# A minibinder for a Chloroflexota NADPH-dependent FMN reductase

The starting design was a 64-residue, three-helix minibinder set against a largely helical face of an NADPH-dependent FMN reductase from Chloroflexota. All structures and binding effects here were computed, and would need confirming by experiment.

Target sequence: MKKPIKILGISGSIRKESYNTLLIMETQKISKDLLENEMHISIYPLNNIPIYNNDLESDFHFPKEVEKFRDLIRDSDALLISSPEYNGSVTGVLKNALDWASRKDNHPTRPLEGKAVAIIGAGGGSGTKNSQKHLQSILIHTKSTIIDNTYVGIEHTWKYVNNNHIDDSNILEKLTKVAQDIYKYCLNEK

Starting binder: VTRFTRRSLRILLRYRAAAGKPEERRAIRREYLEPFYEHLLEERRNGGDDDNADLEERLRRIRR

This is the structural model for those sequences.
Amino acid sequence: MKKPIKILGISGSIRKESYNTLLIMETQKISKDLLENEMHISIYPLNNIPIYNNDLESDFHFPKEVEKFRDLIRDSDALLISSPEYNGSVTGVLKNALDWASRKDNHPTRPLEGKAVAIIGAGGGSGTKNSQKHLQSILIHTKSTIIDNTYVGIEHTWKYVNNNHIDDSNILEKLTKVAQDIYKYCLNEK
Amino acid sequence: VTRFTRRSLRILLRYRAAAGKPEERRAIRREYLEPFYEHLLEERRNGGDDDNADLEERLRRIRR
Repeated sequence: MKKPIKILGISGSIRKESYNTLLIMETQKISKDLLENEMHISIYPLNNIPIYNNDLESDFHFPKEVEKFRDLIRDSDALLISSPEYNGSVTGVLKNALDWASRKDNHPTRPLEGKAVAIIGAGGGSGTKNSQKHLQSILIHTKSTIIDNTYVGIEHTWKYVNNNHIDDSNILEKLTKVAQDIYKYCLNEK
Repeated sequence: VTRFTRRSLRILLRYRAAAGKPEERRAIRREYLEPFYEHLLEERRNGGDDDNADLEERLRRIRR
């Protein structure tokens, strides 16, 4: 029996009521509903990733939460990143996590090298278009592969959230497309 | 692509409405996956790709 495709979900926002965590959770639910046994999305919160400091790594060893994060990246078939736009760019917590994930260790490749990544986003007043472009540039530098997924950049996200759920059919349609895009990519991937 | 994705949303909503009905949910999921795999097989064959065993196996599995 073949194992399901494994997607690691990462939110660029660590606050309790993050809309971007909610988007990943909703995409996870869609995957469980339509793609059970075919694709599984897990979520790793960035809350306990320390600020990058070279003094914290030694002889290719990293802080415990960083090692766990890096292992999850390596074990995944692709990443799904959902992030707000802070100051027209990627969030500090997301950039910091990517800095840790890009560090060299005893493996022949870094965790982000060749890793497929789908990018979406949601903001309060921003559609996150600019932060998604910046994130793409970062991931091109880390030699990741950007999945050409359906664009999701939600403005005024609070309008669409009821009791920690998304009921909006347009958003659900887009997230369903994203899940399909990721699954199709992984099935065709080489 | 747009028509396929819009149908997929309707299938999702039907799946969720069938809570507690596992046989109905399995049939709805097959309704989603069967044409999805058939479409991917067509795309691969039209592109000259002969390596289709993975999709053919997945298609056989959901048709059970």

On binder helix 1, L9 lay against target S169, L172 and E173, and L12 against target I30, D33 and L34. Binder Y15 rested on target D33, while R16 formed salt bridges with target E26 and D33.

On helix 2, R29 paired with target E36 and hydrogen-bonded to the target D33 backbone, and Y32 met target L34 and Q180. Binder F36, Y37 and L40 together covered target Y183, K184 and L187, with Y37 hydrogen-bonding to target E38 and Y183. Binder E43 paired with target K184, and R44 bonded to the target L187 backbone. From helix 3, R58 and R61 both paired with target E38.

Each round applied one or more swaps to the baseline, meaning the best design up to that point.

## Round 1: R6W, R16L, Y37R, D49N

The variant with R6W, R16L, Y37R and D49N was predicted to be strongly affinity-lowering. It could not be placed reliably on the target, so only the old contacts offer clues. Leucine cannot reproduce the salt bridges from R16 to target E26 and D33, and arginine lacks the ring that Y37 laid against target Y183. Binder R6 had only grazed target E173, and D49 had no lasting contact. No single swap could be blamed.

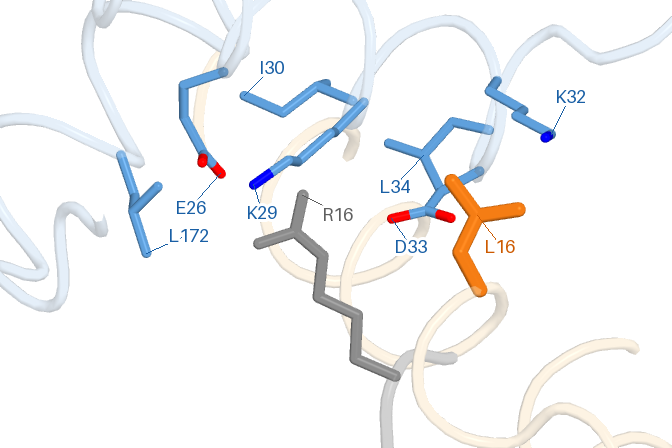
R16L, with the variant overlaid on the earlier pose near target E26, K29 and D33; the old side chain is gray, the new one orange and target residues blue. Only one of the repeated predictions is pictured each time, with dashes for its possible hydrogen bonds; the description keeps to bonds found in a majority of the models.

## Round 2: R64Q

Against the target, the R64Q variant was predicted to perform on par with the baseline. Neither side chain made steady target contact from the binder's last position, which probably explains the tolerance. Elsewhere, binder R44 came near the like-charged target K190. The swap was not kept.

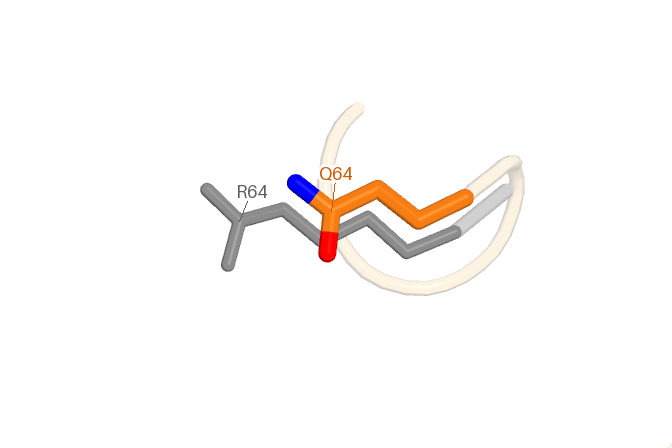
R64Q, with no target residue close enough to be drawn.

## Round 3: L40N

In terms of predicted binding, L40N made the binder far inferior to the baseline. Leucine had lain against target K184, whereas asparagine touched target L187. Binder L33 gained contact with target E38 and Y183, but the salt bridges from E43 to target K184 and from R16 to target E26 disappeared, as did Y37's packing on target Y183. A small polar amide is probably a poor partner for the nonpolar stem of a lysine or for a leucine.

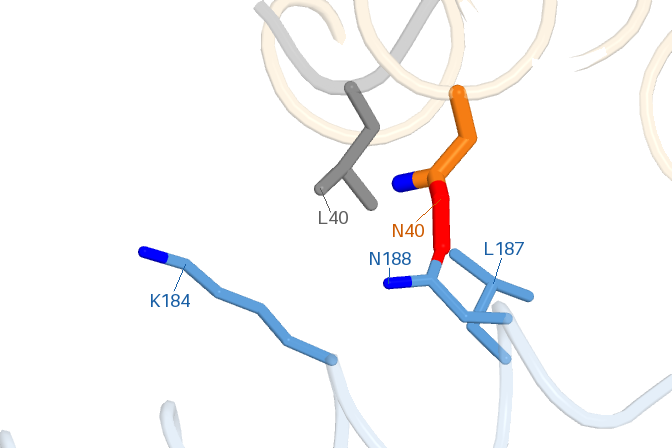
L40N beside target K184, L187 and N188.

## Round 4: L40F

As a result of L40F, predicted affinity decreased. The ring lay on target L187 and N188 instead of K184, and binder R44 lost its hydrogen bond to the target L187 backbone, although R61 picked up target M1. Phenylalanine kept the position nonpolar, but its bulk may have fitted poorly in this version of the binder.

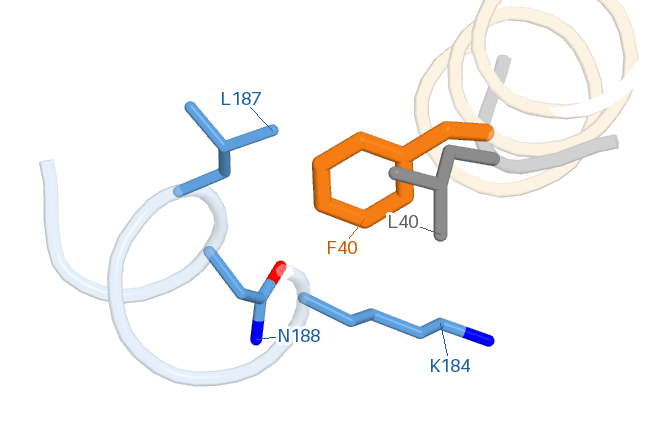
L40F beside target K184, L187 and N188.

## Round 5: Y15E, L40V, E43I, R44M

Combining Y15E, L40V, E43I and R44M was computed to be sharply affinity-lowering. No dependable pose emerged. Y15E put a negative charge where a ring had rested on the negative target D33. L40V shortened a side chain that met target K184, E43I removed the salt bridge to that lysine, and R44M removed a hydrogen-bond donor to the target L187 backbone. Any of these could have contributed.

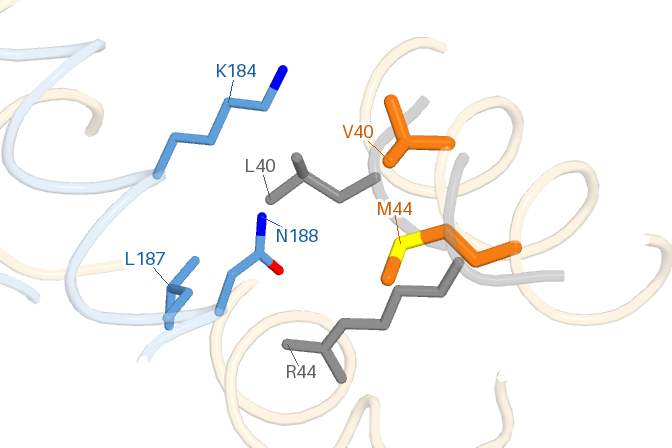
R44M and L40V, with the variant overlaid on the earlier pose near target K184, L187 and N188.

## Round 6: F36Q

The F36Q variant performed worse than the baseline in predicted binding. Phenylalanine had spanned target Y183, K184 and L187, while glutamine reached only target Q180. Binder Y37 gained contact with target L187, but E43 lost its salt bridge to target K184. The result suggests that this patch prefers a nonpolar partner.

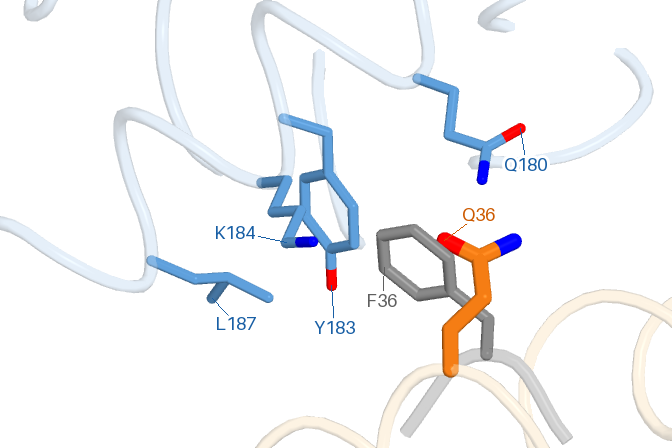
F36Q among target Q180, Y183, K184 and L187.

## Round 7: D54L

D54L was expected to leave the binder far inferior to the baseline at binding the target. The helix 3 aspartate had only brushed target K2 and L187, and leucine made no steady contact. Binder R44 lost its bond to the target L187 backbone, while R58 gained one to target Y183. These shifts hardly explain so large a drop, though losing a negative charge near target K2 may have mattered.

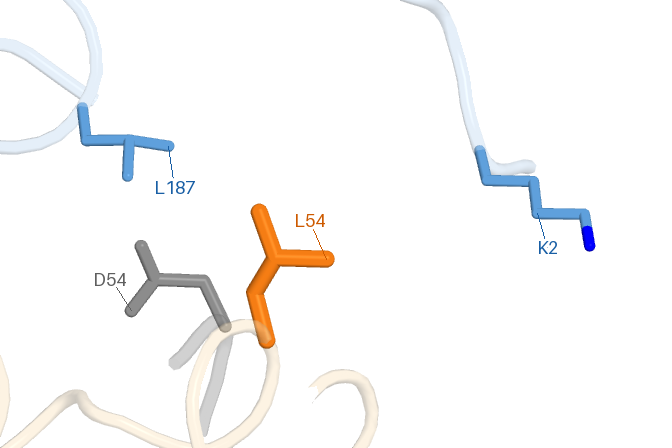
D54L near target K2 and L187.

## Round 8: F4L

With F4L, predicted affinity held. The helix 1 phenylalanine had been just within reach of target Q180, and leucine kept no contact, so there was apparently little to lose. Binder R6 gained a hydrogen bond to target N170 and contact with target E173. The baseline stayed as it was.

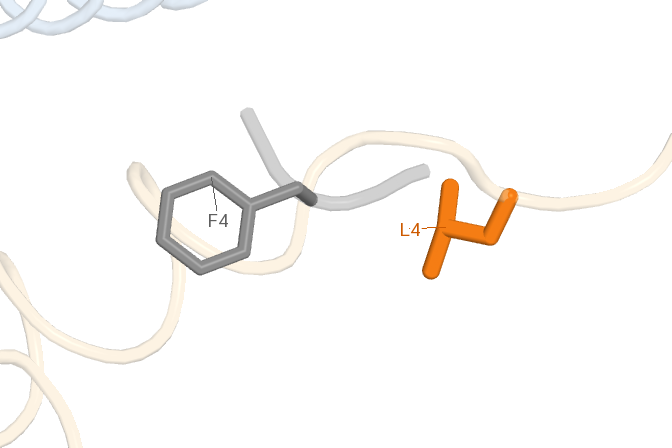
F4L, with the old binder overlaid on the new pose and no target residue near enough to be drawn.

## Round 9: Y15F, Y37L, L41R, N46S

The variant carrying Y15F, Y37L, L41R and N46S was predicted to be affinity-lowering. Binder F15 stayed on target D33 and added L34, while positions 41 and 46 were off the interface before and after. The clearest loss was at position 37, where leucine gave up the hydrogen bonds to target E38 and Y183 and only skimmed target Y183 and L187. That made Y37L a plausible but unproven cause.

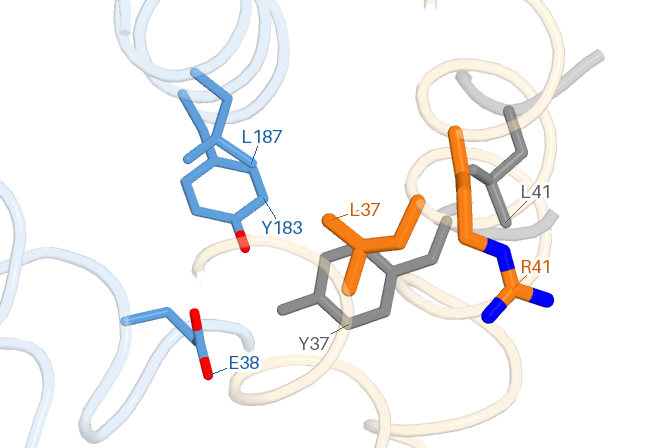
Y37L and L41R near target E38, Y183 and L187.

## Round 10: P35A

Against the target, the P35A variant was computed to perform better than the baseline. Neither residue held a target contact, so the effect was presumably indirect. Proline lacks the backbone NH that a helix needs for regular hydrogen bonding, and alanine may have let helix 2 settle differently.

Binder F36 gained target L35, L40 gained target Y183, and L55 gained target L187. In exchange, F36 left target K184, and both R44's backbone bond and R58's packing at target L187 were lost. P35A was carried forward into the new baseline.

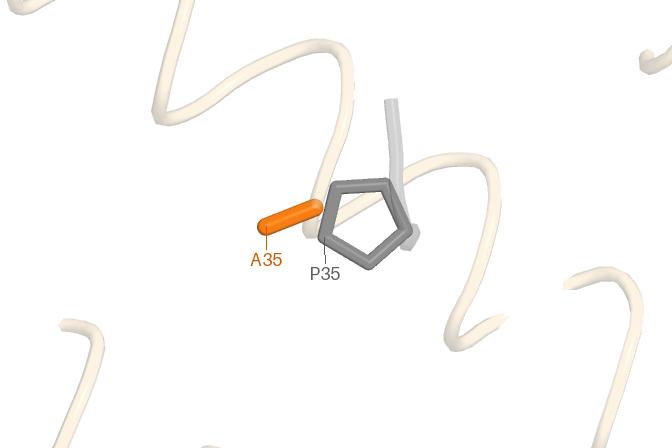
P35A, with no target residue close enough to be shown.

## Round 11: V1S, L9V, Y15F, Y37A

For predicted binding, V1S, L9V, Y15F and Y37A together made the binder inferior to the baseline. Serine lost the contact V1 had with target E173. Binder V9 kept target L172 and E173 but not S169, and F15 stayed on target D33. Alanine gave up all of Y37's packing and hydrogen bonding with target E38 and Y183. Binder T5 gained target T176 and a hydrogen bond to target Q180. Losing Y37 was the largest change in contacts, but its effect was not isolated.

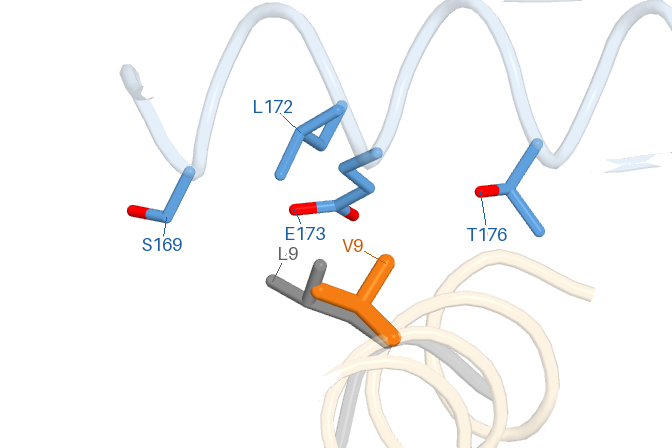
L9V facing target S169, L172, E173 and T176.

## Round 12: V1S, F36L, Y37A, R58L

After V1S, F36L, Y37A and R58L, modelled affinity held. Binder S1 and A37 again made no lasting contact. L36 kept target Y183 but lost target L35 and Q180, and binder L40 left target Y183. L58 lay against target E38 without arginine's salt bridge or its hydrogen bond to target Y183.

Binder R61 paired with target E38 and Y32 gained packing on target Q180, which may have compensated. Y37 was evidently dispensable in this combination. The swaps were not kept.

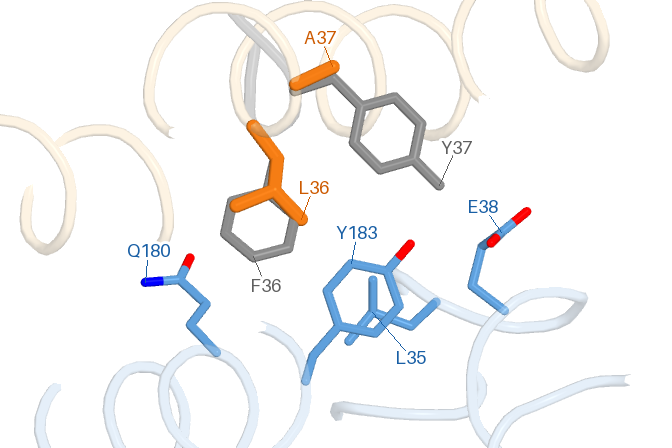
F36L and Y37A near target L35, E38, Q180 and Y183.

## Round 13: Y15F

Y15F on its own was predicted to be affinity-preserving. Both rings rested on target D33, so the hydroxyl seemed to add little. This also made Y15F an unlikely sole cause of the declines in rounds 9 and 11. The baseline retained tyrosine.

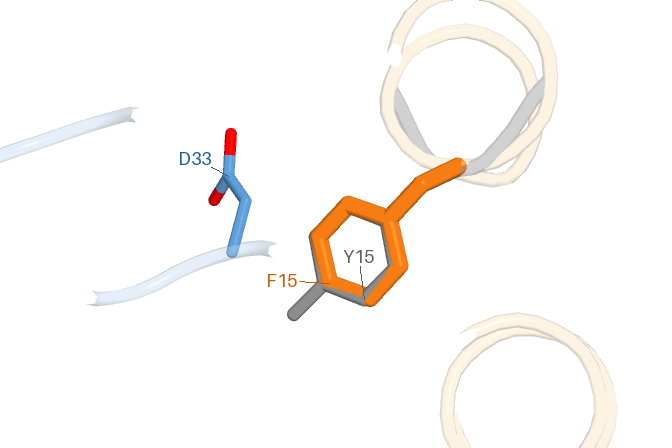
Y15F beside target D33.

## Round 14: L9M, L12T, L33V, R61K

The variant with L9M, L12T, L33V and R61K performed far worse than the baseline in predicted binding. Binder M9 left target L172 and only grazed S169 and E173. Where L12 had covered target I30, D33 and L34, the smaller, more polar threonine scarcely reached L34. Binder R16 also lost its salt bridge to target D33.

Binder V33 settled against target E38, and K61 lost arginine's faint contact with target M1. Weakened packing along helix 1 was the likeliest explanation, though no swap was tested separately.

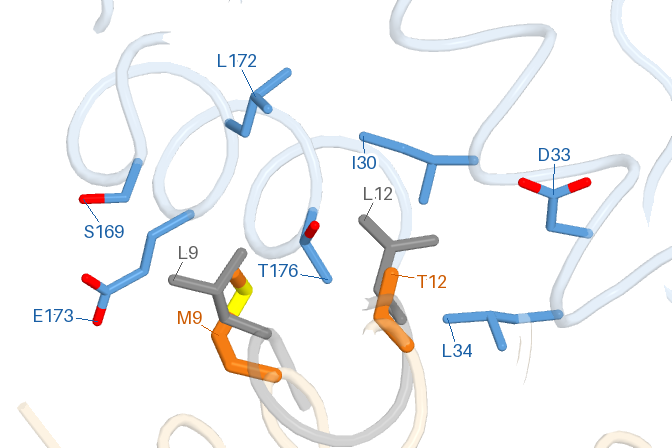
L9M and L12T near target I30, D33, L34, L172 and E173.

## Round 15: T2S, T5V, L9V, L40F

In terms of binding the target, T2S, T5V, L9V and L40F were predicted to make the binder superior to the baseline. Position 2 stayed off the interface. Binder V5 kept threonine's contacts with target E173 and K177, now with a wholly nonpolar side chain. V9 held target L172 and E173 and traded S169 for T176. F40 lay on target K184 and L187, where leucine had met Y183 and K184. Binder F36 regained target K184 but left L35, and binder L55 left target L187.

L40F had lowered predicted affinity in round 4, when its ring missed target K184, and L9V had been part of a decline in round 11. Their value may therefore depend on P35A or the accompanying swaps, and none could be credited individually. All four were kept.

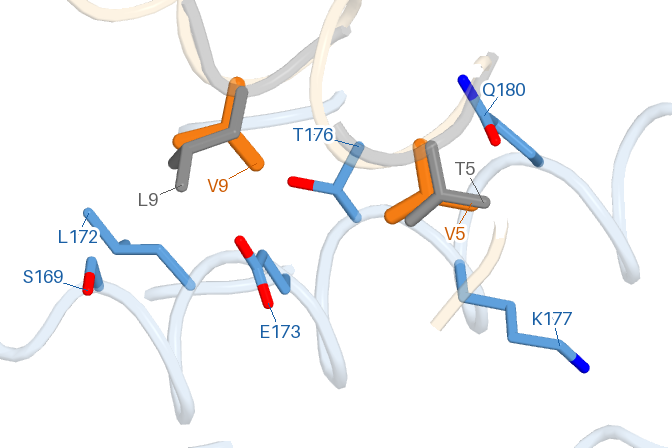
L9V and T5V facing target L172, E173, T176 and K177.

## The final design

The best design overall came from round 15 and carried T2S, T5V, L9V, P35A and L40F. It was predicted to bind better than the starting design, with a confidently modelled interface.

Final binder: VSRFVRRSVRILLRYRAAAGKPEERRAIRREYLEAFYEHFLEERRNGGDDDNADLEERLRRIRR

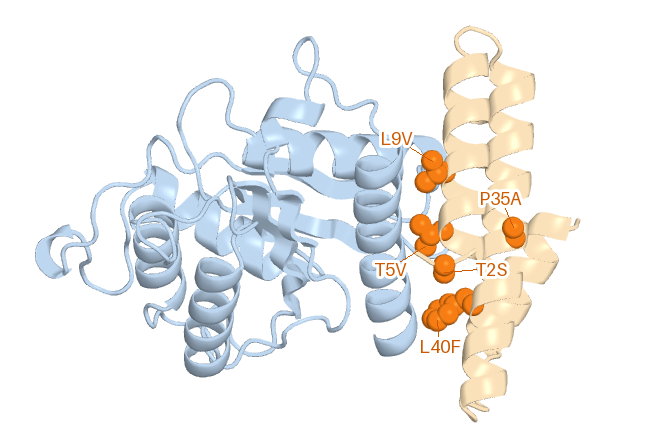
The final complex, with the target pale blue, the binder pale orange and the side chains that differ from the start as orange spheres.

## What this target wants

The predictions favored nonpolar packing bordered by complementary charges. On binder helix 1, that meant valines at positions 5 and 9 against the target helix bearing L172, E173, T176 and K177, and leucine at 12 over target I30 and L34. Either tyrosine or phenylalanine served at 15. On helix 2, positions 36 and 40 suited hydrophobic side chains facing target Y183, K184 and L187, with phenylalanine at 40 favored only in combination. Alanine was preferred over proline at 35.

Around this core, the best model paired binder R16 with target E26 and D33, R29 with target E36, E43 with target K184, D54 with target K2, and R58 with target E38. Binder Y32 hydrogen-bonded to target Q180, and Y37 to target E38 and Y183. Most of these were not tested singly, and Y37 and R58 were replaceable in one combination.

The predictions argued against polar amides at binder positions 36 and 40 and against leucine in place of D54. Less certainly, since the evidence came from combined swaps, they also disfavored shrinking L12, removing R16's charge, or placing an acid at 15 beside target D33.